Scientist: What is the target?

Colleague: A universal stress protein from a Candidatus Bathyarchaeota archaeon, possibly just one domain of it.

Scientist: Our binder is an 85-residue minibinder. These are the sequences.

Target: MDVFQTMFRRIMVATDGSPASEKAIEVAARLKLLIKESEVTVIHVSEPLPKVALKQGAENSHGIVVIPDSARADLVREKDEILEKARIMAEGIGIRVKLRSRTGDPASTIIDEAEKLGCDLIIIGGRGYGGFKNILGSVTTKVVNKFKGSVLVVK

Starting binder: MLSAEERLEAARQLAFFLIKQGIPKIIKLRDENGKVRYIYPGEEFKGKTDEEIEEALRELFENATHVVIFIESEEDIEKLLEALQ

Co-folded model of the target and the binder:
Amino acid sequence: MDVFQTMFRRIMVATDGSPASEKAIEVAARLKLLIKESEVTVIHVSEPLPKVALKQGAENSHGIVVIPDSARADLVREKDEILEKARIMAEGIGIRVKLRSRTGDPASTIIDEAEKLGCDLIIIGGRGYGGFKNILGSVTTKVVNKFKGSVLVVK
Amino acid sequence: MLSAEERLEAARQLAFFLIKQGIPKIIKLRDENGKVRYIYPGEEFKGKTDEEIEEALRELFENATHVVIFIESEEDIEKLLEALQ
Repeated sequence: MDVFQTMFRRIMVATDGSPASEKAIEVAARLKLLIKESEVTVIHVSEPLPKVALKQGAENSHGIVVIPDSARADLVREKDEILEKARIMAEGIGIRVKLRSRTGDPASTIIDEAEKLGCDLIIIGGRGYGGFKNILGSVTTKVVNKFKGSVLVVK
Repeated sequence: MLSAEERLEAARQLAFFLIKQGIPKIIKLRDENGKVRYIYPGEEFKGKTDEEIEEALRELFENATHVVIFIESEEDIEKLLEALQ
């Protein structure tokens, strides 16, 4: 029996390095093994450095955000490691993926990139870091509500 | 690049494949007018044949423009990964 008569051609997988996003990568890779001609792109979106520093309490007495050089280097290294791990996972399953690293608002950037690339499906984890069981993360909720193609949520 | 009709058909086929595995708890559909419909496959398709499920999905998806499939538990994710081997 043919598993699919009409195949997704371009699949985007969003990752933030969380366990749910890693399961989403595995699902996408195995779908690609089944759907021979599909193309998988893994995207990681980093928040802008001033936004990250504010979450970490990096304001001085005048409300000005100060970002140490060491914190900047750590954030760049982290995003490279997340995408490299995604590549290694996909290769371990037997497929190659395209990698995209972007900076911006995660939900809008994921949607914009998927539309730019003509993606038919977004696969995304249902929780980010620190999310409660059974609660969708804010990025996932926005993607689910705003992407015009299909979405597979992996919780 | 798939047309809108082809993307919807691919989504329907994925939903059918997953429902046969007993996997998705919730499918969300949105039509051209922005109306949202939720399908709860474990309740709505209990005891249905594959042919009955496929026909029902064709009717439910007929006017949909957005399809979201939710895999809600680690057990269901494991079933999905096994089915995709």

Where does it sit?

Colleague: Its strand 3 pairs with the target's last strand, around V151 to V153. Its helix 1 lies against the target's N-terminal loop, and its helix 4 against the target helix spanning K23 to L31. All structures and outcomes here are computed predictions, untested by experiment.

Scientist: Each variant is compared with the reference, the best design so far. What does R7H do to the binder?

Colleague: It is predicted to be neutral. In helix 1, the arginine rests against target D120. Histidine hydrogen-bonds to that residue's backbone and to target S150, and touches F8 and G149, yet these extra contacts bring no advantage.

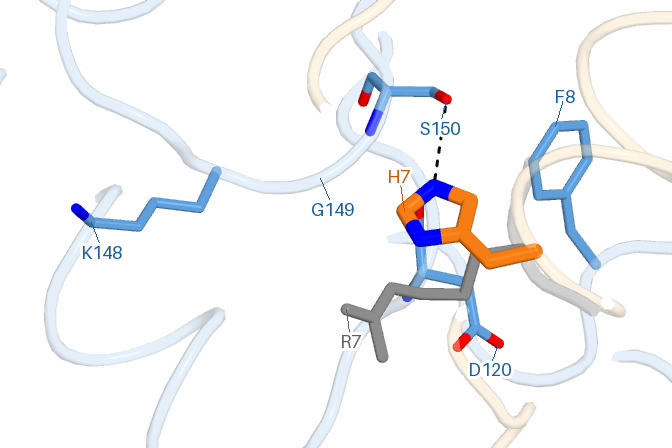
R7H near target F8, D120 and S150, with the old side chain gray, the new one orange and target residues blue. The close-ups each come from a single predicted structure, whose polar contacts are dashed; the text follows the consensus of the predictions, so the two can differ.

Scientist: And E9K+L14W+V68R?

Colleague: That is predicted to be strongly deleterious, and the binder has no reliable placement. In the reference, E9 touches target T6, L14 meets target F4 and F8, and V68 meets target V144 and V151. Bulk or charge at those hydrophobic contacts could be responsible, but the effects can't be separated.

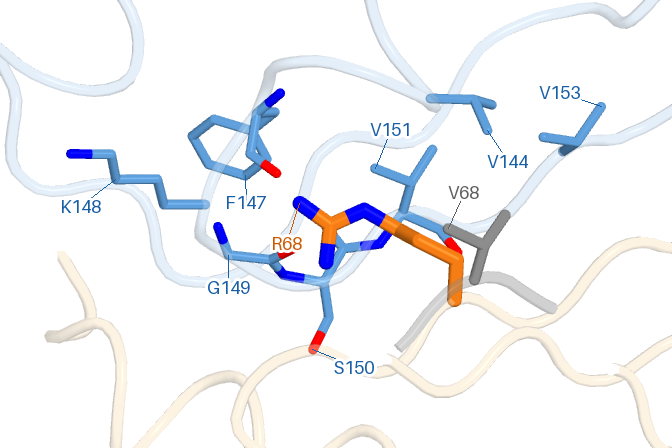
V68R, with the variant overlaid on the earlier pose, near target V144, V151 and V153.

Scientist: What about Q13N+H66R+E72D?

Colleague: The prediction is beneficial, making this the reference. On strand 3, R66 hydrogen-bonds to the backbone of target N145, where histidine bonded to that of F147. Arginine's long, flexible side chain suits reaching backbone carbonyls. The shorter N13 keeps little of glutamine's contact with the target's N-terminal loop, and D72 loses the salt bridge to target K155. No single substitution can take the credit.

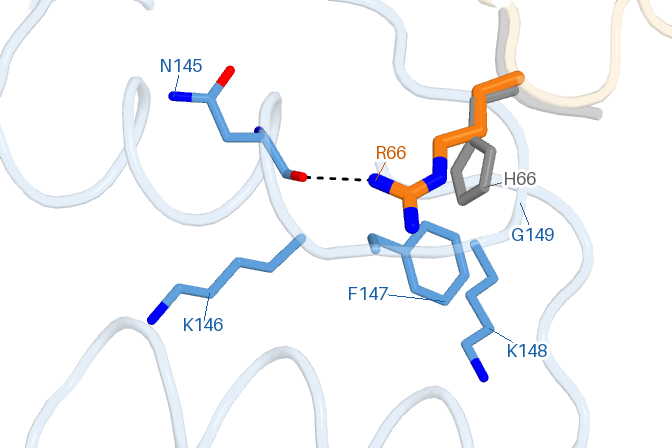
H66R beside target N145, F147 and K148.

Scientist: How does A10I fare?

Colleague: It comes out strongly deleterious in the prediction, with no dependable binding arrangement. The alanine in helix 1 nestles against target T6, M7 and F8, and I infer that there is no room for a larger, branched side chain.

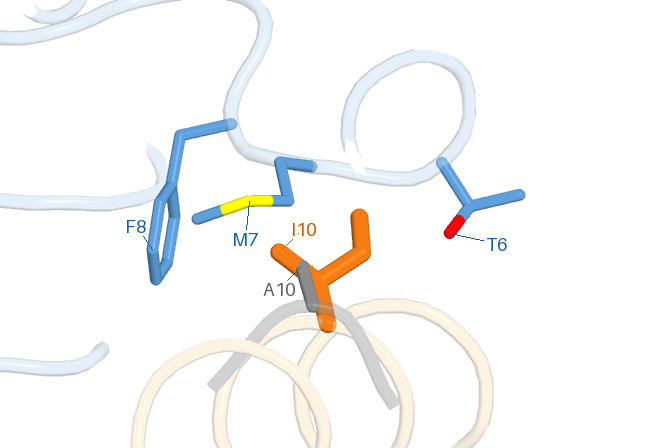
A10I against target T6, M7 and F8.

Scientist: And I77T?

Colleague: This is predicted to be beneficial and joins the reference. In helix 4, isoleucine packs against target K23 and V154. Threonine keeps the K23 contact, touches target K155 and hydrogen-bonds to its backbone. Meanwhile, binder I71 gives up its backbone bond to K155 and packs against V154. A small polar residue plausibly suits the exposed end of the target strand.

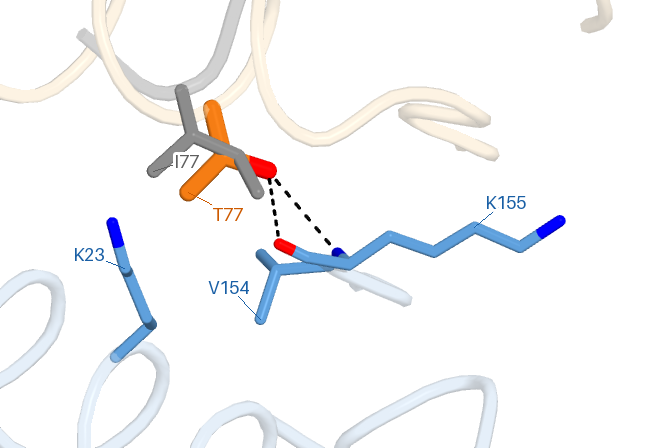
I77T among target K23, V154 and K155.

Scientist: What happens with M1H+R7Q+K28E?

Colleague: The predicted effect is neutral, so the reference stands. Position 1 only grazes the target either way, and Q7 still lies against target D120. On strand 1, K28's hydrogen bond to target N145 gives way to a salt bridge from E28 to target K133, perhaps an even trade.

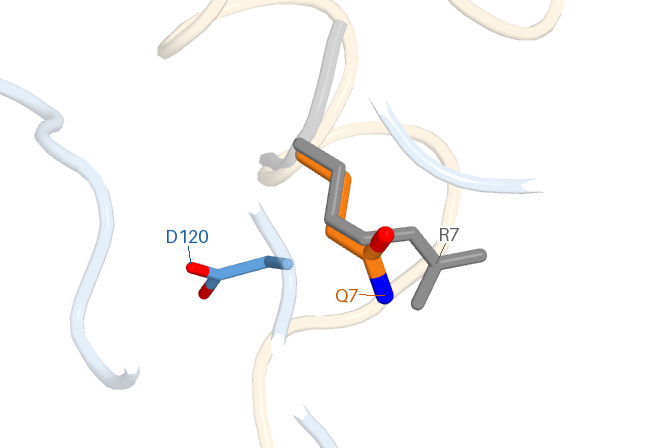
R7Q beside target D120.

Scientist: And R7Q+L8I+F17L, all in helix 1?

Colleague: Together they are predicted to be neutral. Q7 stays against target D120, and position 8 has no lasting target contact with either residue. Leucine at 17 loses the phenylalanine's packing on target V3 and F4, which suggests that contact is dispensable.

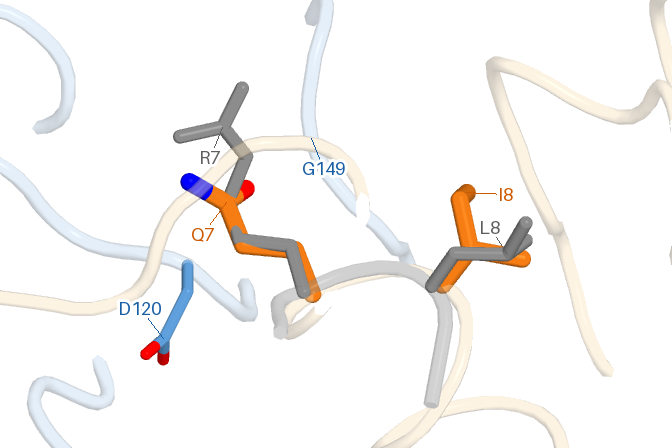
R7Q and L8I near target D120 and G149.

Scientist: What about A10W+V67S+V68L?

Colleague: A large deleterious effect is predicted. W10 touches target M7 and R9, losing alanine's contacts with T6 and F8, and binder E9 loses target T6 too. S67 keeps the backbone pairing with target V151, and L68 still meets target V144 and V151. Given A10I, I suspect the tryptophan, though it isn't isolated here.

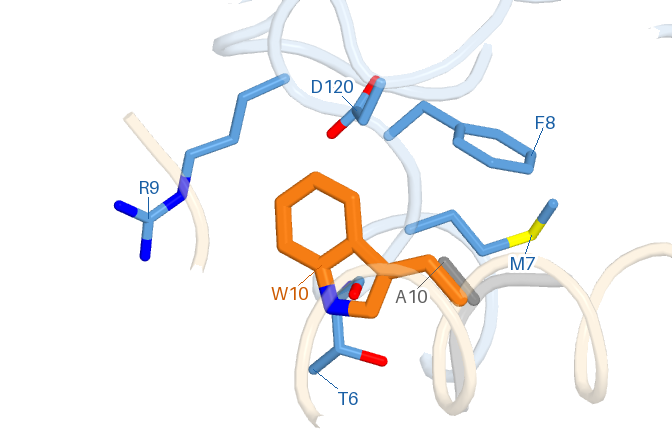
A10W beside target T6, M7, F8 and R9.

Scientist: Does D72E, restoring the original residue, matter?

Colleague: It is predicted to be neutral. Either acid in this loop only brushes target K155, and the starting salt bridge doesn't return. That hints that the earlier gain owed little to E72D.

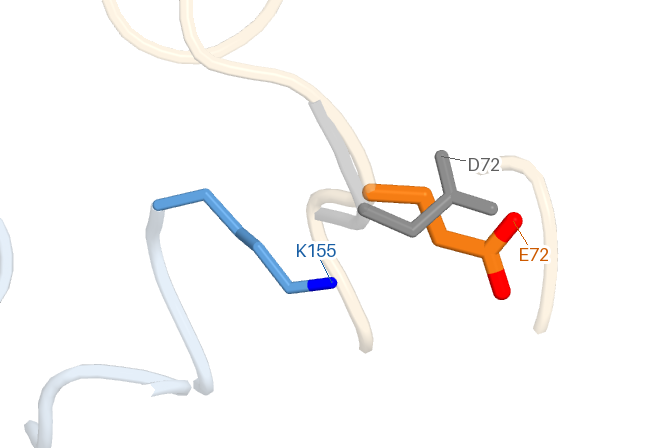
D72E near target K155.

Scientist: And L84F?

Colleague: The prediction is neutral. Leucine in helix 4 packs against target R30 and L31, and phenylalanine also reaches L34. There seems to be room for a ring, but no reward for it.

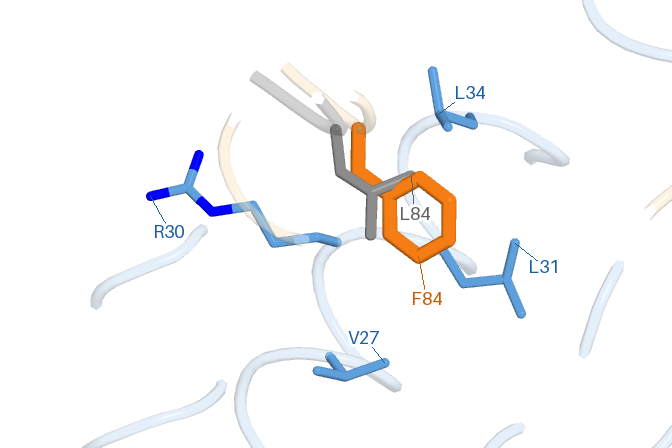
L84F against target R30, L31 and L34.

Scientist: What does R7Q do alone?

Colleague: It too is predicted to be neutral. Glutamine keeps the contact with target D120, although binder L2 loses its own. A positive charge seems unnecessary here, even beside an aspartate.

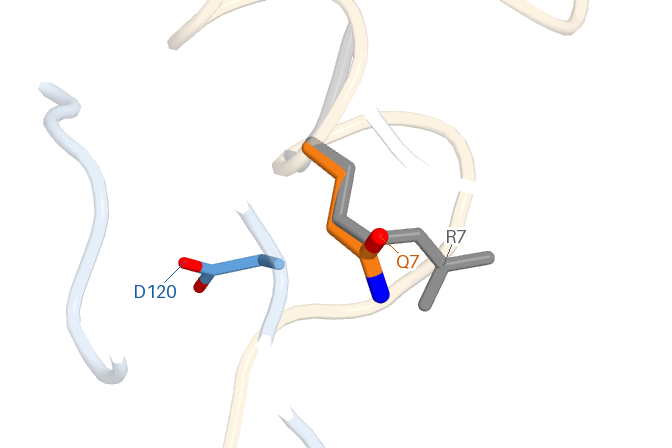
R7Q next to target D120.

Scientist: How about E74Q?

Colleague: Removing that charge is neutral in the prediction. In helix 4, glutamate skims target K155, and glutamine skims K155 and R127. Such glancing contact probably leaves little to gain or lose.

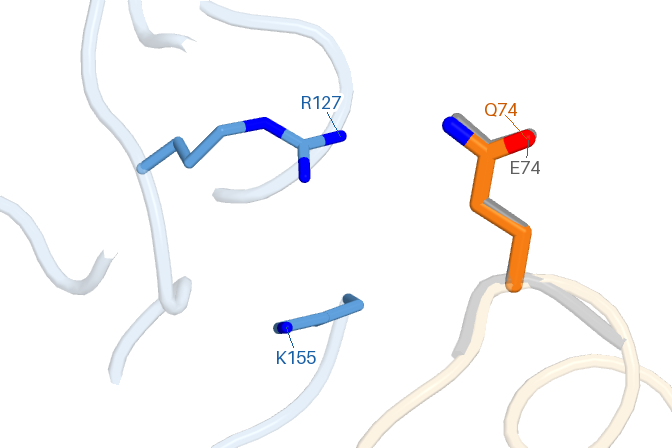
E74Q near target R127 and K155.

Scientist: And K28E+L60Y+V68A?

Colleague: The set is predicted to be neutral. E28 again swaps the bond to target N145 for a salt bridge with target K133, and position 60 in helix 3 stays clear of the target. A68 gives up most of valine's packing on target V144 and V151, so a smaller residue appears tolerable in this combination.

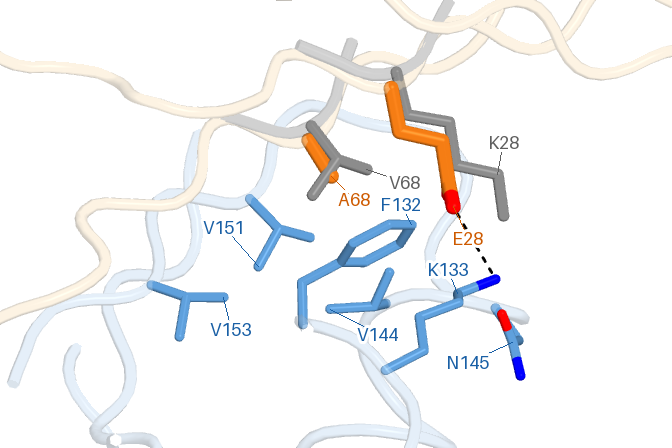
K28E and V68A near target K133, V144, N145 and V151.

Scientist: What of K28E+T65V+V68A?

Colleague: Again the predicted outcome is neutral. This time E28 forms no salt bridge and only grazes target V144, so that bridge probably isn't needed to offset A68's reduced packing. Position 65 on strand 3 just brushes target K148 with either residue.

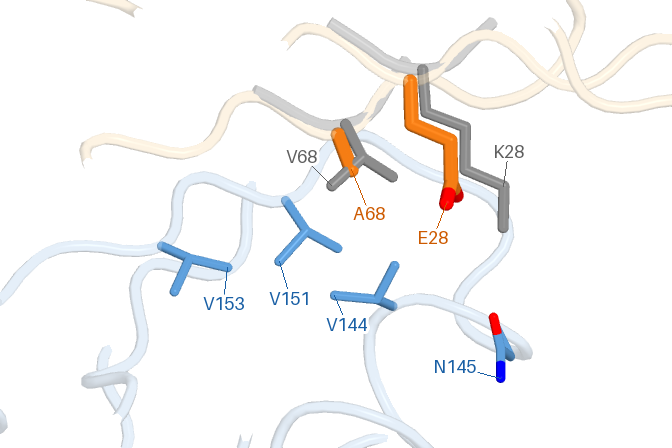
V68A and K28E near target V144, N145 and V151.

Scientist: And E6K+I69L+S73K?

Colleague: They are predicted to be neutral overall. K6 loosens the contact with target T6, and position 73 remains at the fringe of target K155. L69 loses isoleucine's packing on target L152 but keeps the backbone bonds to V151 and V153, which may matter more.

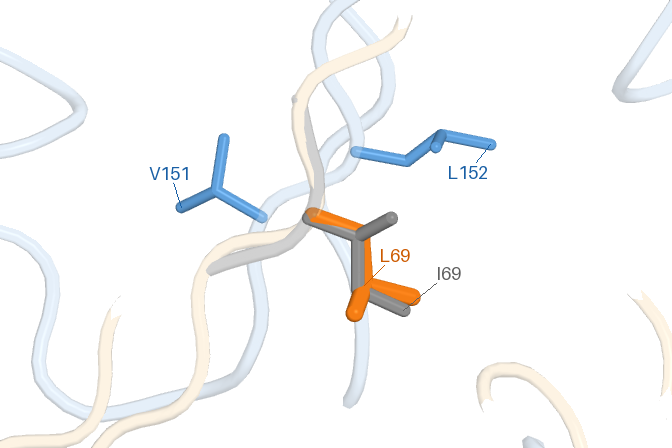
I69L beside target V151 and L152.

Scientist: What does I23V+G42E+D72E do?

Colleague: Its predicted effect is neutral. Binder positions 23, in a loop, and 42, in helix 2, have no persistent target contact before or after, and E72 only skims target K155, like the aspartate.

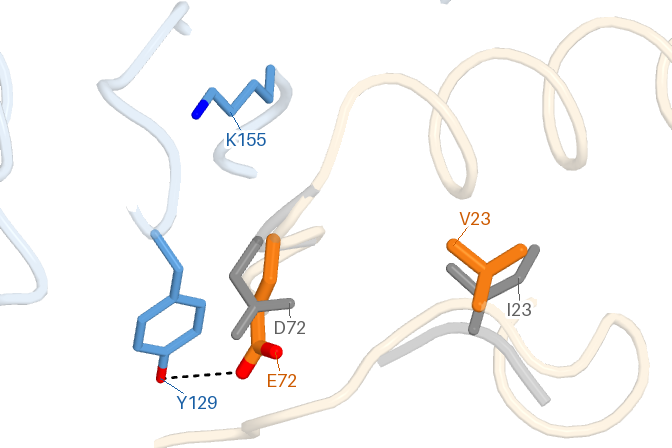
D72E and I23V, with target Y129 and K155.

Scientist: And D72G, removing the side chain?

Colleague: That is also predicted to be neutral. Glycine remains at the edge of target K155, so the acid seems unnecessary. Binder T77 stops packing on K155, at no evident cost.

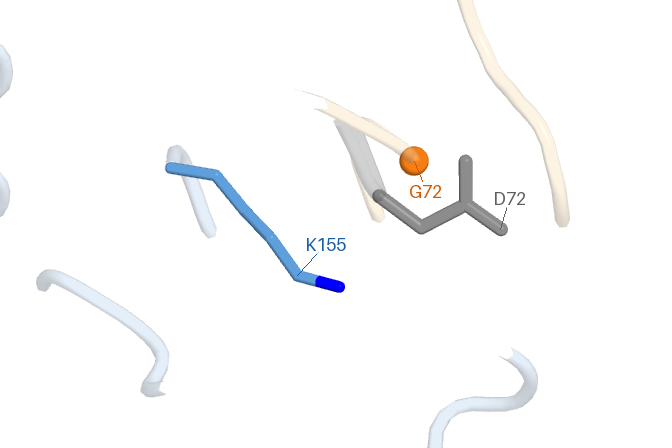
D72G near target K155.

Scientist: How does M1L+I71Q+L81F fare?

Colleague: It is predicted to be strongly deleterious. On strand 3, Q71 keeps the backbone pairing with target V153 and the contact with V154, but loses isoleucine's packing on L152. L1 settles against target G118, and F81 adds target R30 to leucine's contacts with E26 and V27, while binder E78 loses its salt bridge to target K23. A polar amide at a hydrophobic contact could explain the drop, as could crowding by the ring.

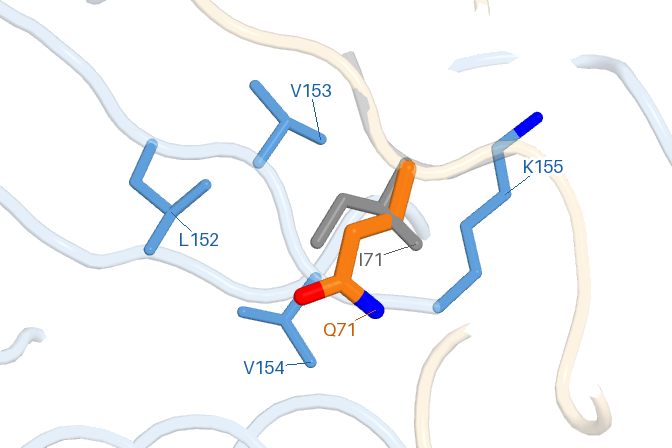
I71Q against target L152, V153 and V154.

Scientist: And L2M+E6A+L14P?

Colleague: The prediction is strongly deleterious, and the binder shifts position. M2 loses leucine's contacts with target F8, R9 and D120, A6 loses target T6, and P14 touches target I35 as well as F8. Proline lacks the backbone NH that a helix needs, so it may distort helix 1, though the other substitutions could contribute.

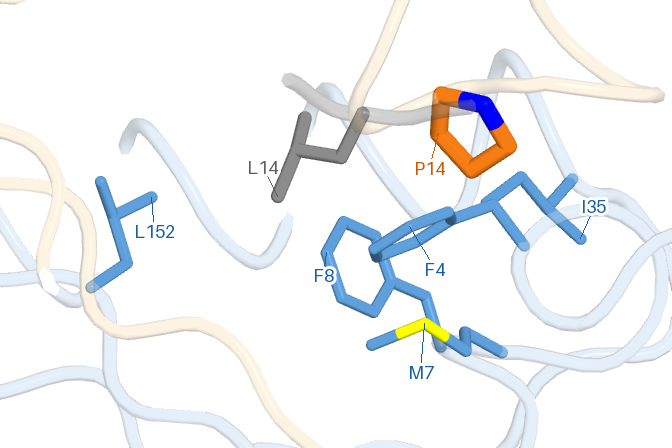
L14P near target F4, F8 and I35.

Scientist: Which design is best overall?

Colleague: The one carrying Q13N+H66R+E72D+I77T. It is predicted to be far better than the start, with a confidently modelled interface.

Final binder: MLSAEERLEAARNLAFFLIKQGIPKIIKLRDENGKVRYIYPGEEFKGKTDEEIEEALRELFENATRVVIFIDSEEDTEKLLEALQ

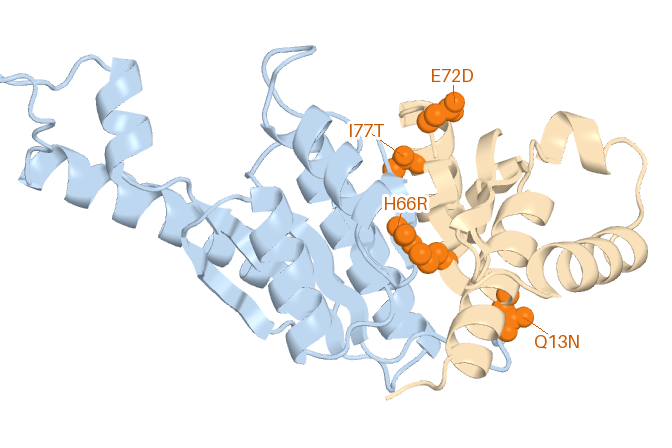
The final complex, with the target pale blue, the binder pale orange and side chains that differ from the start as orange spheres.

Scientist: So what does this target want from a binder?

Colleague: The predictions favor a strand, binder positions 67 to 71, paired through its backbone with target V151 and V153, and a hydrophobic residue at 71 covering target L152 and V154. In helix 1, they favor a small residue at 10, with leucines at 2 and 14 against target F8. In helix 4, they favor threonine at 77 bonding to the target's K155 backbone, and they retain leucines at 80, 81 and 84 along the target helix. Arginine at 66, reaching the target backbone around N145, belongs to a beneficial set, though its own share is unknown.

Binder positions 7, 72, 74 and 84 tolerate the substitutions tried, and extra contacts alone don't ensure a gain. The clearest thing to avoid is bulk at 10. Proline or tryptophan at 14, arginine at 68 and glutamine at 71 also look risky, but each appears only alongside other substitutions.